Scientist: One lysine on the toxin YoeB from Cytophagales sits in a cluster of aspartates from our antibody Fv. The target sequence is: MAKKVRWTTIAINDRVAIYKYWLLRNQSDHFPEKLEQLFEKSAFLISIFPKIGAQTNYRNVYSKVVREYKIFYRITEDEIQILRVWDSRRNPDSLAL

The starting heavy and light chains are: VH: QVQLVQSGAEVKKPGASVKVSCKASGYTPLIDKVHWVRQAPGQGLEWMGRIETWLGHTKYAPRLQDRVTMTRDTSTSTVYMELSSLRSEDTAVYYCARFIAIFRGATDYWGQGTTVTVSS VL: DVVMTQSPLSLPVTLGQPASISCKSSQSLVDSDGDNYLNWFQQRPGQSPRRLIYEASNRVSGVPDRFSGSGSGTDFTLKISRVEAEDVGVYYCMQSLESPWTFGQGTRLEIK

The predicted pose of the binder on its target:
């Protein structure tokens, strides 16, 4: 029933960079752990409701807001591909999908 | 599925060091933390610290922080706990554990325990 | 360090009867989102510990529904609705809000 979800290497690296940032900034696992839970929850929700996110200008690419971040993902016939986890405050013109 | 296998029992003299390994199999972590908990004979549980394996970031119980070092080898999916300047009160079973939380629940994995005996 | 105090320390129970274990913390275990960082562990004789309850009231995967946790802030309770023979062991509460993580002294559950 749920579509298969695949995190691309770039999206995985985005998650690690975000985790590292908050761990080092706060010197605590608390917030980065909560944020990771939200990313995983969002991926699960997308797997069940692929069109839950806002449609982007790219074919079959959607975005879902998670706190101050956006998850960019592509819907394909076989799977959901998580492409980026992006700080929503950054200039979207620098985003490469 | 994750399985944690620890190194074998050790007998040490006071003042020595011990290094216990904890190897994961079936491991697919993005962010992974390994905790160490020890239990002296007939006593309760004591949290020693944890290592986050991607960054190598550690947190140690203040009571032990001058004597404990946790490291990892990502190529072998193994973490290590080294305790130096051993005393008789360090005699205990040492456990590694992963506490994996997902948005719909939690799943935990524990090593089998490593007995360290410190005696003269 | 946050001090975790359990009572009773010894709990003889008749098979099939309920059991209740109390845990009190020296400070609130509630974070800014309202989550309680209180865990319950079971250690059967000769085995590694296992976690039963996380966030005060949530069962870890595979834990029987006869185990339930309740409480908030500084006062927490683990209940076993009908004690079975395999429930013999020592039960620990643990707080995971503040470093270092700290355990209660343990409660030894025995069948009388």
């Amino acid at each position: 029933m749920a579509k298969k979800v695949r995190w691309t290497t770039i999206a995985i690296n985005d998650r690690v960079a975000i985790y590292k940032y908050w761990l080092l900034r706060n010197q605590s696992d608390h917030f980065p752990e909560k944020l990771e839970q939200l990313f995983e929850k969002s991926a699960f929700l997308i797997s069940i409701f692929p069109k839950i996110g806002a449609q982007t200008n790219y074919r079959n690419v959607y975005s879902k807001v998670v706190r101050e971040y956006k998850i960019f993902y592509r819907i394909t016939e076989d799977e959901i591909q998580i492409l980026r986890v992006w700080d929503s405050r950054r200039n979207p013109d620098s985003l490469a999908l | 599925q994750v399985q944690l296998v620890q190194s074998g029992a050790e007998v040490k003299k006071p003042g020595a060091s011990v290094k216990v390994s904890c190897k994961a199999s079936g491991y697919t972590p993005l962010i992974d933390k390994v905790h160490w908990v020890r239990q002296a004979p007939g006593q309760g549980l004591e949290w020693m610290g944890r290592i986050e394996t991607w960054l190598g970031h550690t947190k140690y119980a203040p009571r032990l922080q001058d004597r404990v070092t946790m490291t990892r080898d990502t190529s072998t999916s193994t973490v290590y706990m080294e305790l130096s300047s051993l005393r008789s009160e360090d005699t205990a079973v040492y456990y590694c554990a992963r506490f994996i939380a997902i948005f719909r629940g939690a799943t935990d994995y524990w090593g089998q325990g490593t007995t360290v005996t410190v005696s003269s | 360090d946050v001090v975790m105090t359990q009572s009773p320390l010894s709990l003889p129970v008749t098979l099939g009867q309920p059991a209740s274990i109390s845990c009190k913390s020296s400070q609130s275990l509630v974070d800014s989102d309202g989550d309680n960082y209180l865990n319950w562990f079971q250690q059967r004789p000769g085995q590694s510990p296992r976690r039963l309850i996380y966030e005060a009231s949530n069962r870890v995967s595979g834990v029987p529904d006869r185990f339930s946790g309740s409480g908030s802030g500084t006062d927490f309770t683990l209940k076993i609705s009908r004690v079975e023979a395999e429930d013999v062991g020592v039960y620990y509460c643990m707080q995971s809000l503040e470093s270092p993580w700290t355990f209660g002294q343990g409660t030894r559950l025995e069948i009388k």

What else lies in the site?

Colleague: Besides that lysine, Lys34, the mostly helical site offers hydrophobic side chains such as Val16, Tyr19 and Phe44, and acidic ones such as Asp29 and Glu33. Every structure and every effect on binding here comes from computation, with no experiment behind it. Numbering runs sequentially along each chain, without an antibody scheme.

Scientist: How does heavy F103I/light D35P fare?

Colleague: Heavy Phe103, in CDR-H3, rests against target Lys41 and Phe44, and its backbone hydrogen-bonds to Gln37. Light Asp35, in CDR-L1, forms a salt bridge with target Lys34. In silico, the mutant underperforms the template, our best design so far. It has no reliable pose, and either the lost ring or the lost charge could be responsible.

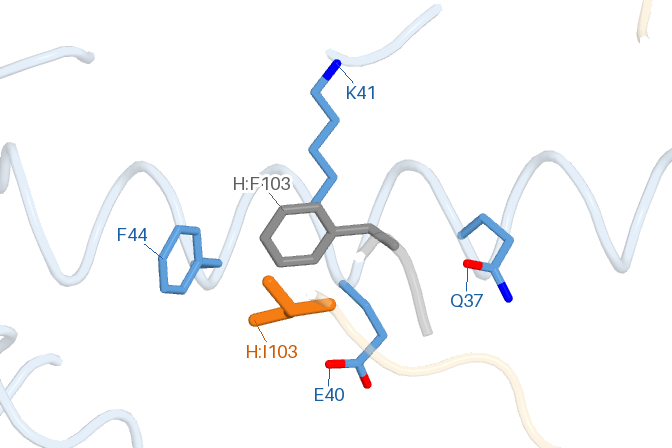
Heavy F103I laid onto the template's pose, with the old side chain gray, the new one orange, and target Gln37, Glu40, Lys41 and Phe44 blue. Dashes in these pictures mark polar contacts in a single prediction; only those that persist from model to model count as bonds in the text.

Scientist: And heavy F103L alone, replacing that same ring against target Lys41 and Phe44?

Colleague: It underperforms in silico, and its placement is uncertain. Leucine is still hydrophobic, so this patch may prefer a broad, flat ring.

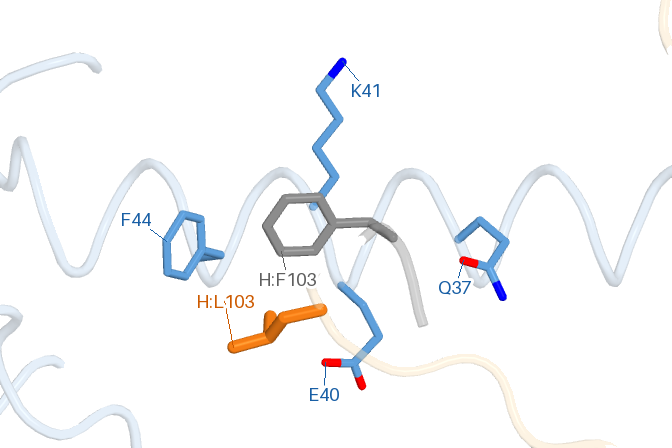
Heavy F103L laid onto the template's pose, beside target Gln37, Glu40, Lys41 and Phe44.

Scientist: What about heavy L30N, in CDR-H1?

Colleague: Leu30 nestles against target Ile12, Arg15 and Val16. The template outperforms this mutant in silico. No dependable pose emerges, but a polar amide probably suits that largely hydrophobic surface poorly.

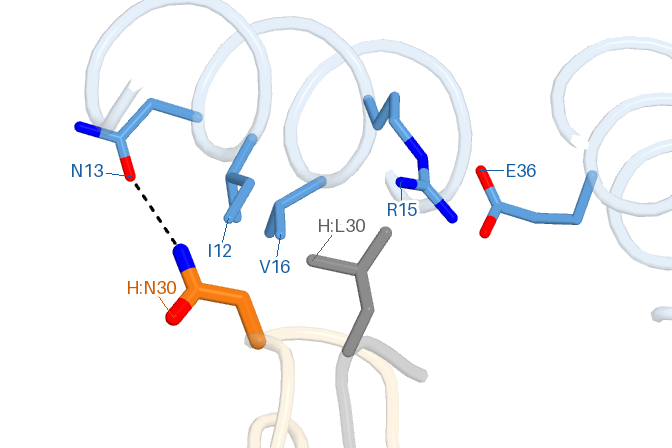
Heavy L30N near target Ile12, Arg15 and Val16.

Scientist: What does light Y37T do?

Colleague: Tyr37, in CDR-L1, leans on target His30. With threonine there, the design underperforms in silico. Its contacts cannot be assigned confidently, though threonine may be too short to reach the histidine ring.

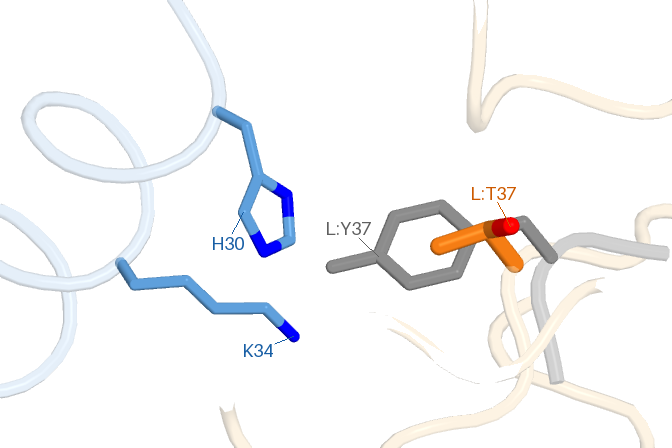
Light Y37T with target His30 and Lys34.

Scientist: And heavy H57L, in CDR-H2?

Colleague: His57 lies against target Leu23. The replacement underperforms in silico and leaves the pose unresolved. A hydrophobic partner for leucine seems not to be enough, so histidine's shape or polarity may matter.

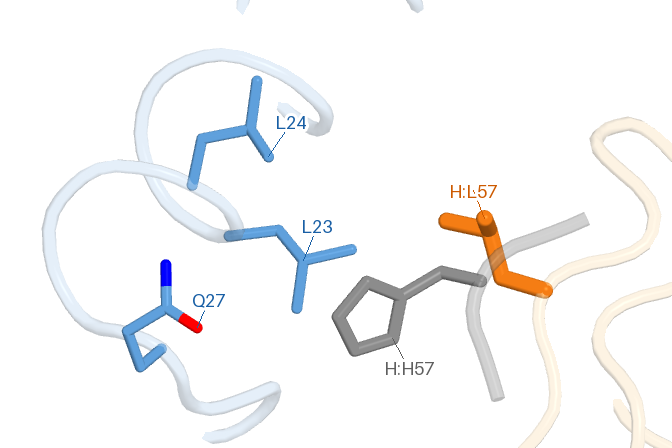
Heavy H57L beside target Leu23, Leu24 and Gln27.

Scientist: How about heavy L30D, where leucine meets target Ile12, Arg15 and Val16?

Colleague: Aspartate underperforms in silico, without a trustworthy pose. It could in principle pair with the arginine, but burying a charge beside isoleucine and valine probably costs more than that would return.

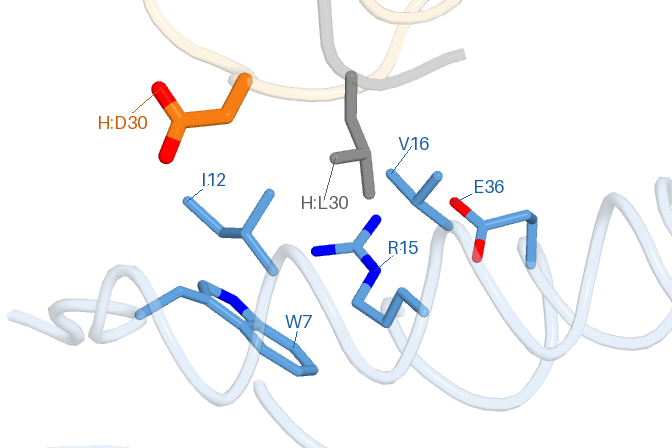
Heavy L30D near target Ile12, Arg15, Val16 and Glu36.

Scientist: What happens with heavy L55Y/A101Y?

Colleague: Leu55, in CDR-H2, touches target Lys20, while the backbone of Ala101, in CDR-H3, hydrogen-bonds to target Gln37. Together the replacements underperform in silico, and no clear pose results. Either tyrosine might crowd the interface, but their effects cannot be separated.

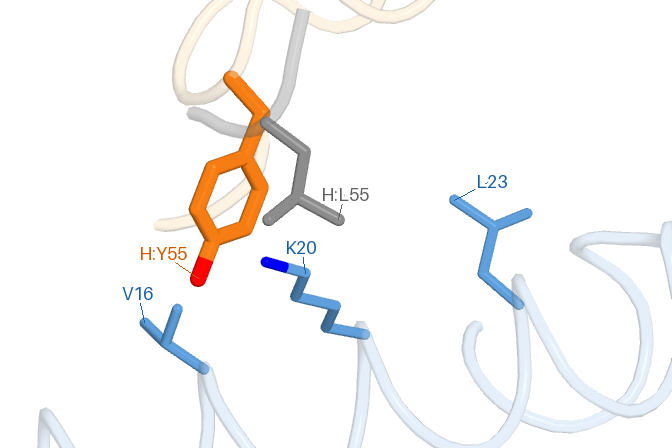
Heavy L55Y with target Val16, Lys20 and Leu23.

Scientist: And heavy A101K alone, at the alanine whose backbone bonds to target Gln37?

Colleague: This mutant outperforms the starting design in silico and becomes the template. Lys101 packs against Gln37 in place of the backbone bond, and heavy His57 gains contact with target Gln27. Lysine's long, flexible chain likely supplies packing surface that alanine lacks, and its charge may suit the acidic target helix nearby.

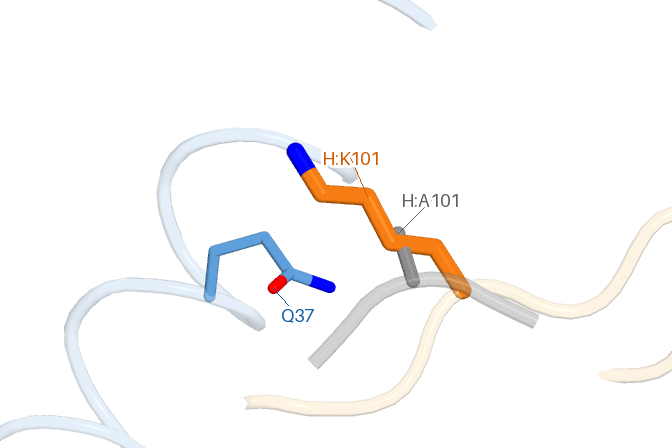
Heavy A101K beside target Gln37.

Scientist: What about heavy K101R/R104S?

Colleague: Lys101 sits against target Gln37, and Arg104 against target Phe44. The pair underperforms in silico by a wide margin. Arg101 only grazes Gln37 and Glu40, while Ser104 still meets Phe44. Light Asp33 gains a salt bridge to target Arg67 and light Glu55 a hydrogen bond to Gln37, but heavy Phe103 loses its packing against target Glu40 and Lys41. The new polar contacts apparently cannot make up for a loosened CDR-H3, though neither replacement can be blamed alone.

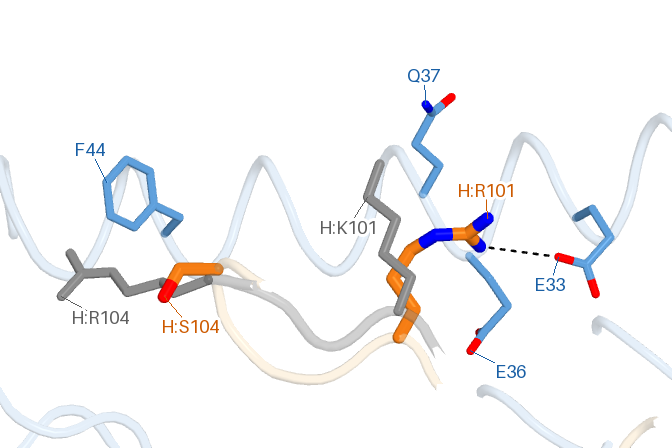
Heavy K101R/R104S, with the old binder laid onto the new pose, near target Glu33, Glu36, Gln37 and Phe44.

Scientist: How does heavy I102T compare?

Colleague: Ile102, in CDR-H3, just brushes target Gln37. Threonine outperforms it in silico and is carried forward. Thr102 makes only glancing contact with Gln37 and Glu40. The backbones of light Ser96 and Leu97 gain hydrogen bonds to target His30, while heavy Glu52 lets go of target Leu23 and heavy His57 of target Gln27. A small polar residue may sit more comfortably here, but these mixed shifts give no clear explanation.

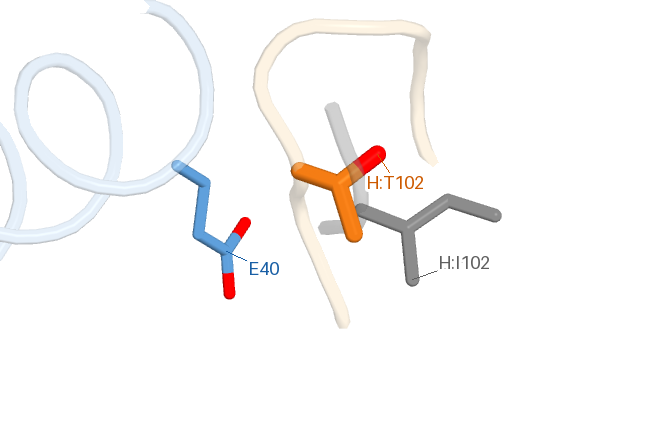
Heavy I102T near target Glu40.

Scientist: And heavy F103D?

Colleague: In this template, Phe103 spans target Glu40, Lys41 and Phe44. The mutant underperforms severely in silico and cannot be placed reliably. Aspartate removes the ring and probably brings a negative charge close to Glu40, which would fit a larger penalty than leucine incurs.

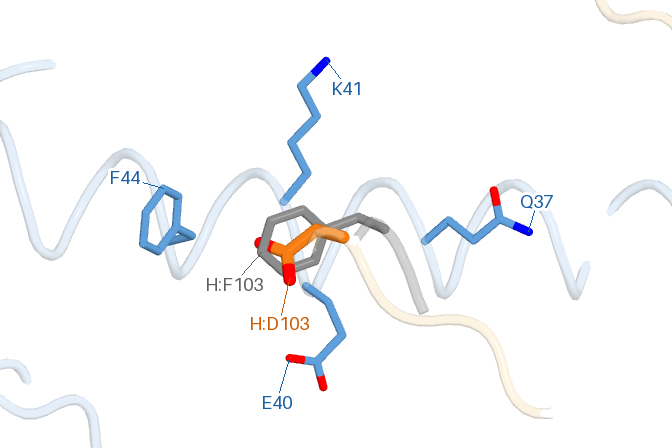
Heavy F103D with target Gln37, Glu40, Lys41 and Phe44.

Scientist: What does heavy E52I do?

Colleague: Glu52, in CDR-H2, now has no consistent contact with the target. In silico the mutant outperforms the template and takes its place. Ile52 lightly touches target Tyr19 and Leu23, and light Asp33 gains packing against target Lys34. With so little direct contact, the benefit may come from removing a charge beside a hydrophobic patch.

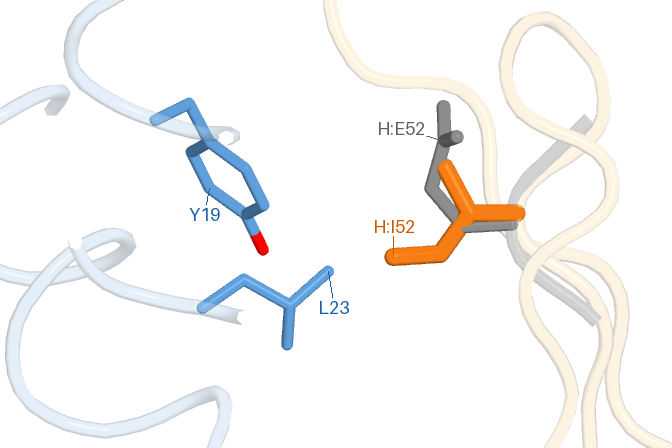
Heavy E52I beside target Tyr19 and Leu23.

Scientist: And heavy L30F, at the leucine against target Ile12, Arg15 and Val16?

Colleague: Phenylalanine underperforms in silico. It keeps the same partners, and heavy Ile31 gains contact with target Glu36, so the contacts do not explain the result. Taken with asparagine and aspartate, it suggests that leucine's size and shape matter as well as its hydrophobicity.

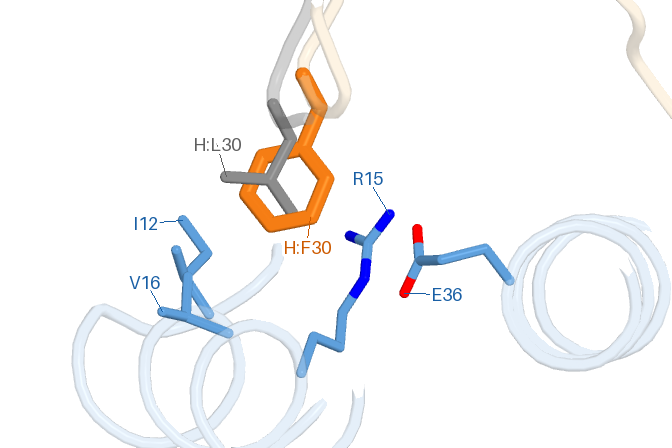
Heavy L30F near target Ile12, Arg15, Val16 and Glu36.

Scientist: What about light S96Q, in CDR-L3?

Colleague: Ser96 only skims target His30. The mutant performs about level with the template in silico, so serine stays. Gln96 finds no lasting partner, and light Leu97 loses its packing against His30, which suggests that these marginal contacts contribute little.

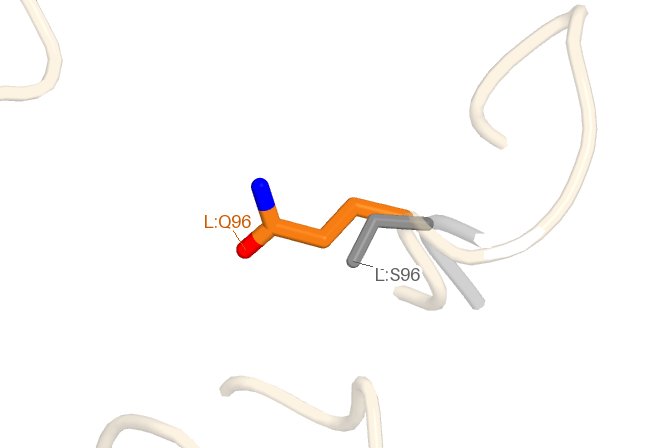
Light S96Q, with no target residue close enough to be drawn.

Scientist: How does heavy I31M/W54K fare?

Colleague: Ile31, in CDR-H1, contacts target Tyr19, and Trp54, in CDR-H2, covers target Val16 and Lys20. The pair outperforms the template in silico, and both replacements are kept. Met31 reaches Tyr19 and Glu36, while Lys54 retains Val16. Heavy Lys33 gains packing against target Glu33 and heavy Ile52 against Tyr19, whereas light Asp33 and Leu97 lose theirs against target Lys34 and His30, respectively. Flexible side chains may let the heavy loops settle closer, but neither replacement earns the credit alone.

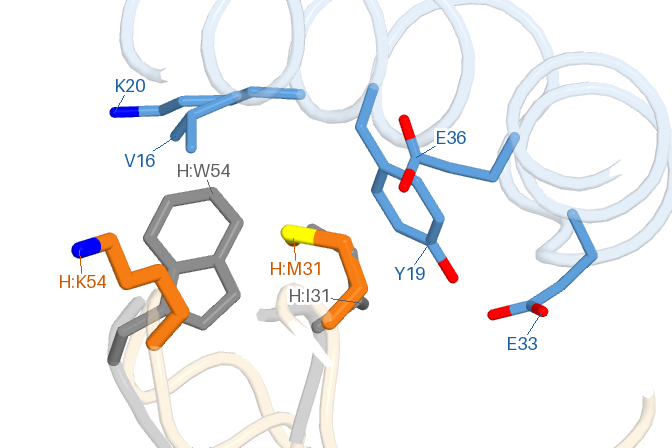
Heavy I31M/W54K with target Val16, Tyr19, Lys20, Glu33 and Glu36.

Scientist: Which design ranks highest overall?

Colleague: The one carrying heavy I31M/E52I/W54K/A101K/I102T, with the light chain unchanged. It far outperforms the starting design in silico, and its interface is confidently predicted. Its sequence is: VH: QVQLVQSGAEVKKPGASVKVSCKASGYTPLMDKVHWVRQAPGQGLEWMGRIITKLGHTKYAPRLQDRVTMTRDTSTSTVYMELSSLRSEDTAVYYCARFIKTFRGATDYWGQGTTVTVSS VL: DVVMTQSPLSLPVTLGQPASISCKSSQSLVDSDGDNYLNWFQQRPGQSPRRLIYEASNRVSGVPDRFSGSGSGTDFTLKISRVEAEDVGVYYCMQSLESPWTFGQGTRLEIK

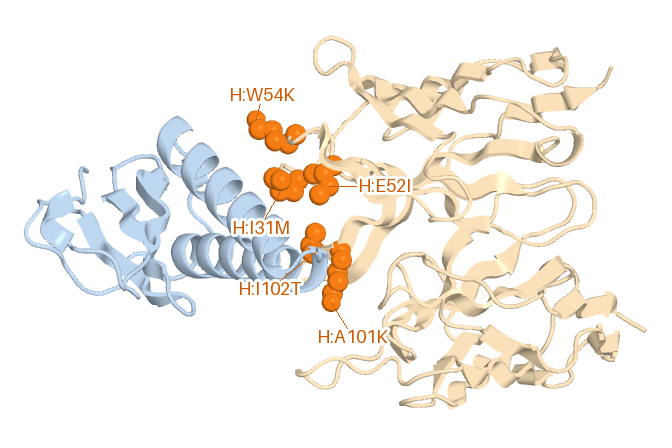
The whole final complex, with the target pale blue, the binder pale orange, and side chains that differ from the start as orange spheres.

Scientist: So what does this target want from a binder?

Colleague: The predictions favor closely fitted packing from the heavy chain: leucine at 30 against target Ile12, Arg15 and Val16, and phenylalanine at 103 across target Glu40, Lys41 and Phe44. They also favor heavy Lys101 against target Gln37 with a small polar residue at heavy 102, hydrophobic heavy Ile52 by target Tyr19, and heavy Met31 and Lys54 as a pair. Rings are preferred at heavy 57, facing target Leu23, and light 37, facing target His30.

Complementary charges complete the modelled interface. Heavy Lys33 and Arg50 pair with target Asp29, Lys33 also with Glu33, and light Asp31, Asp33 and Asp35 surround target Lys34, although no mutant isolates their contributions. For predicted binding, avoid small polar or acidic residues or a bulky ring at heavy 30, avoid losing the ring at heavy 103, especially to an acid, and be wary of replacements that draw that ring away from its helix.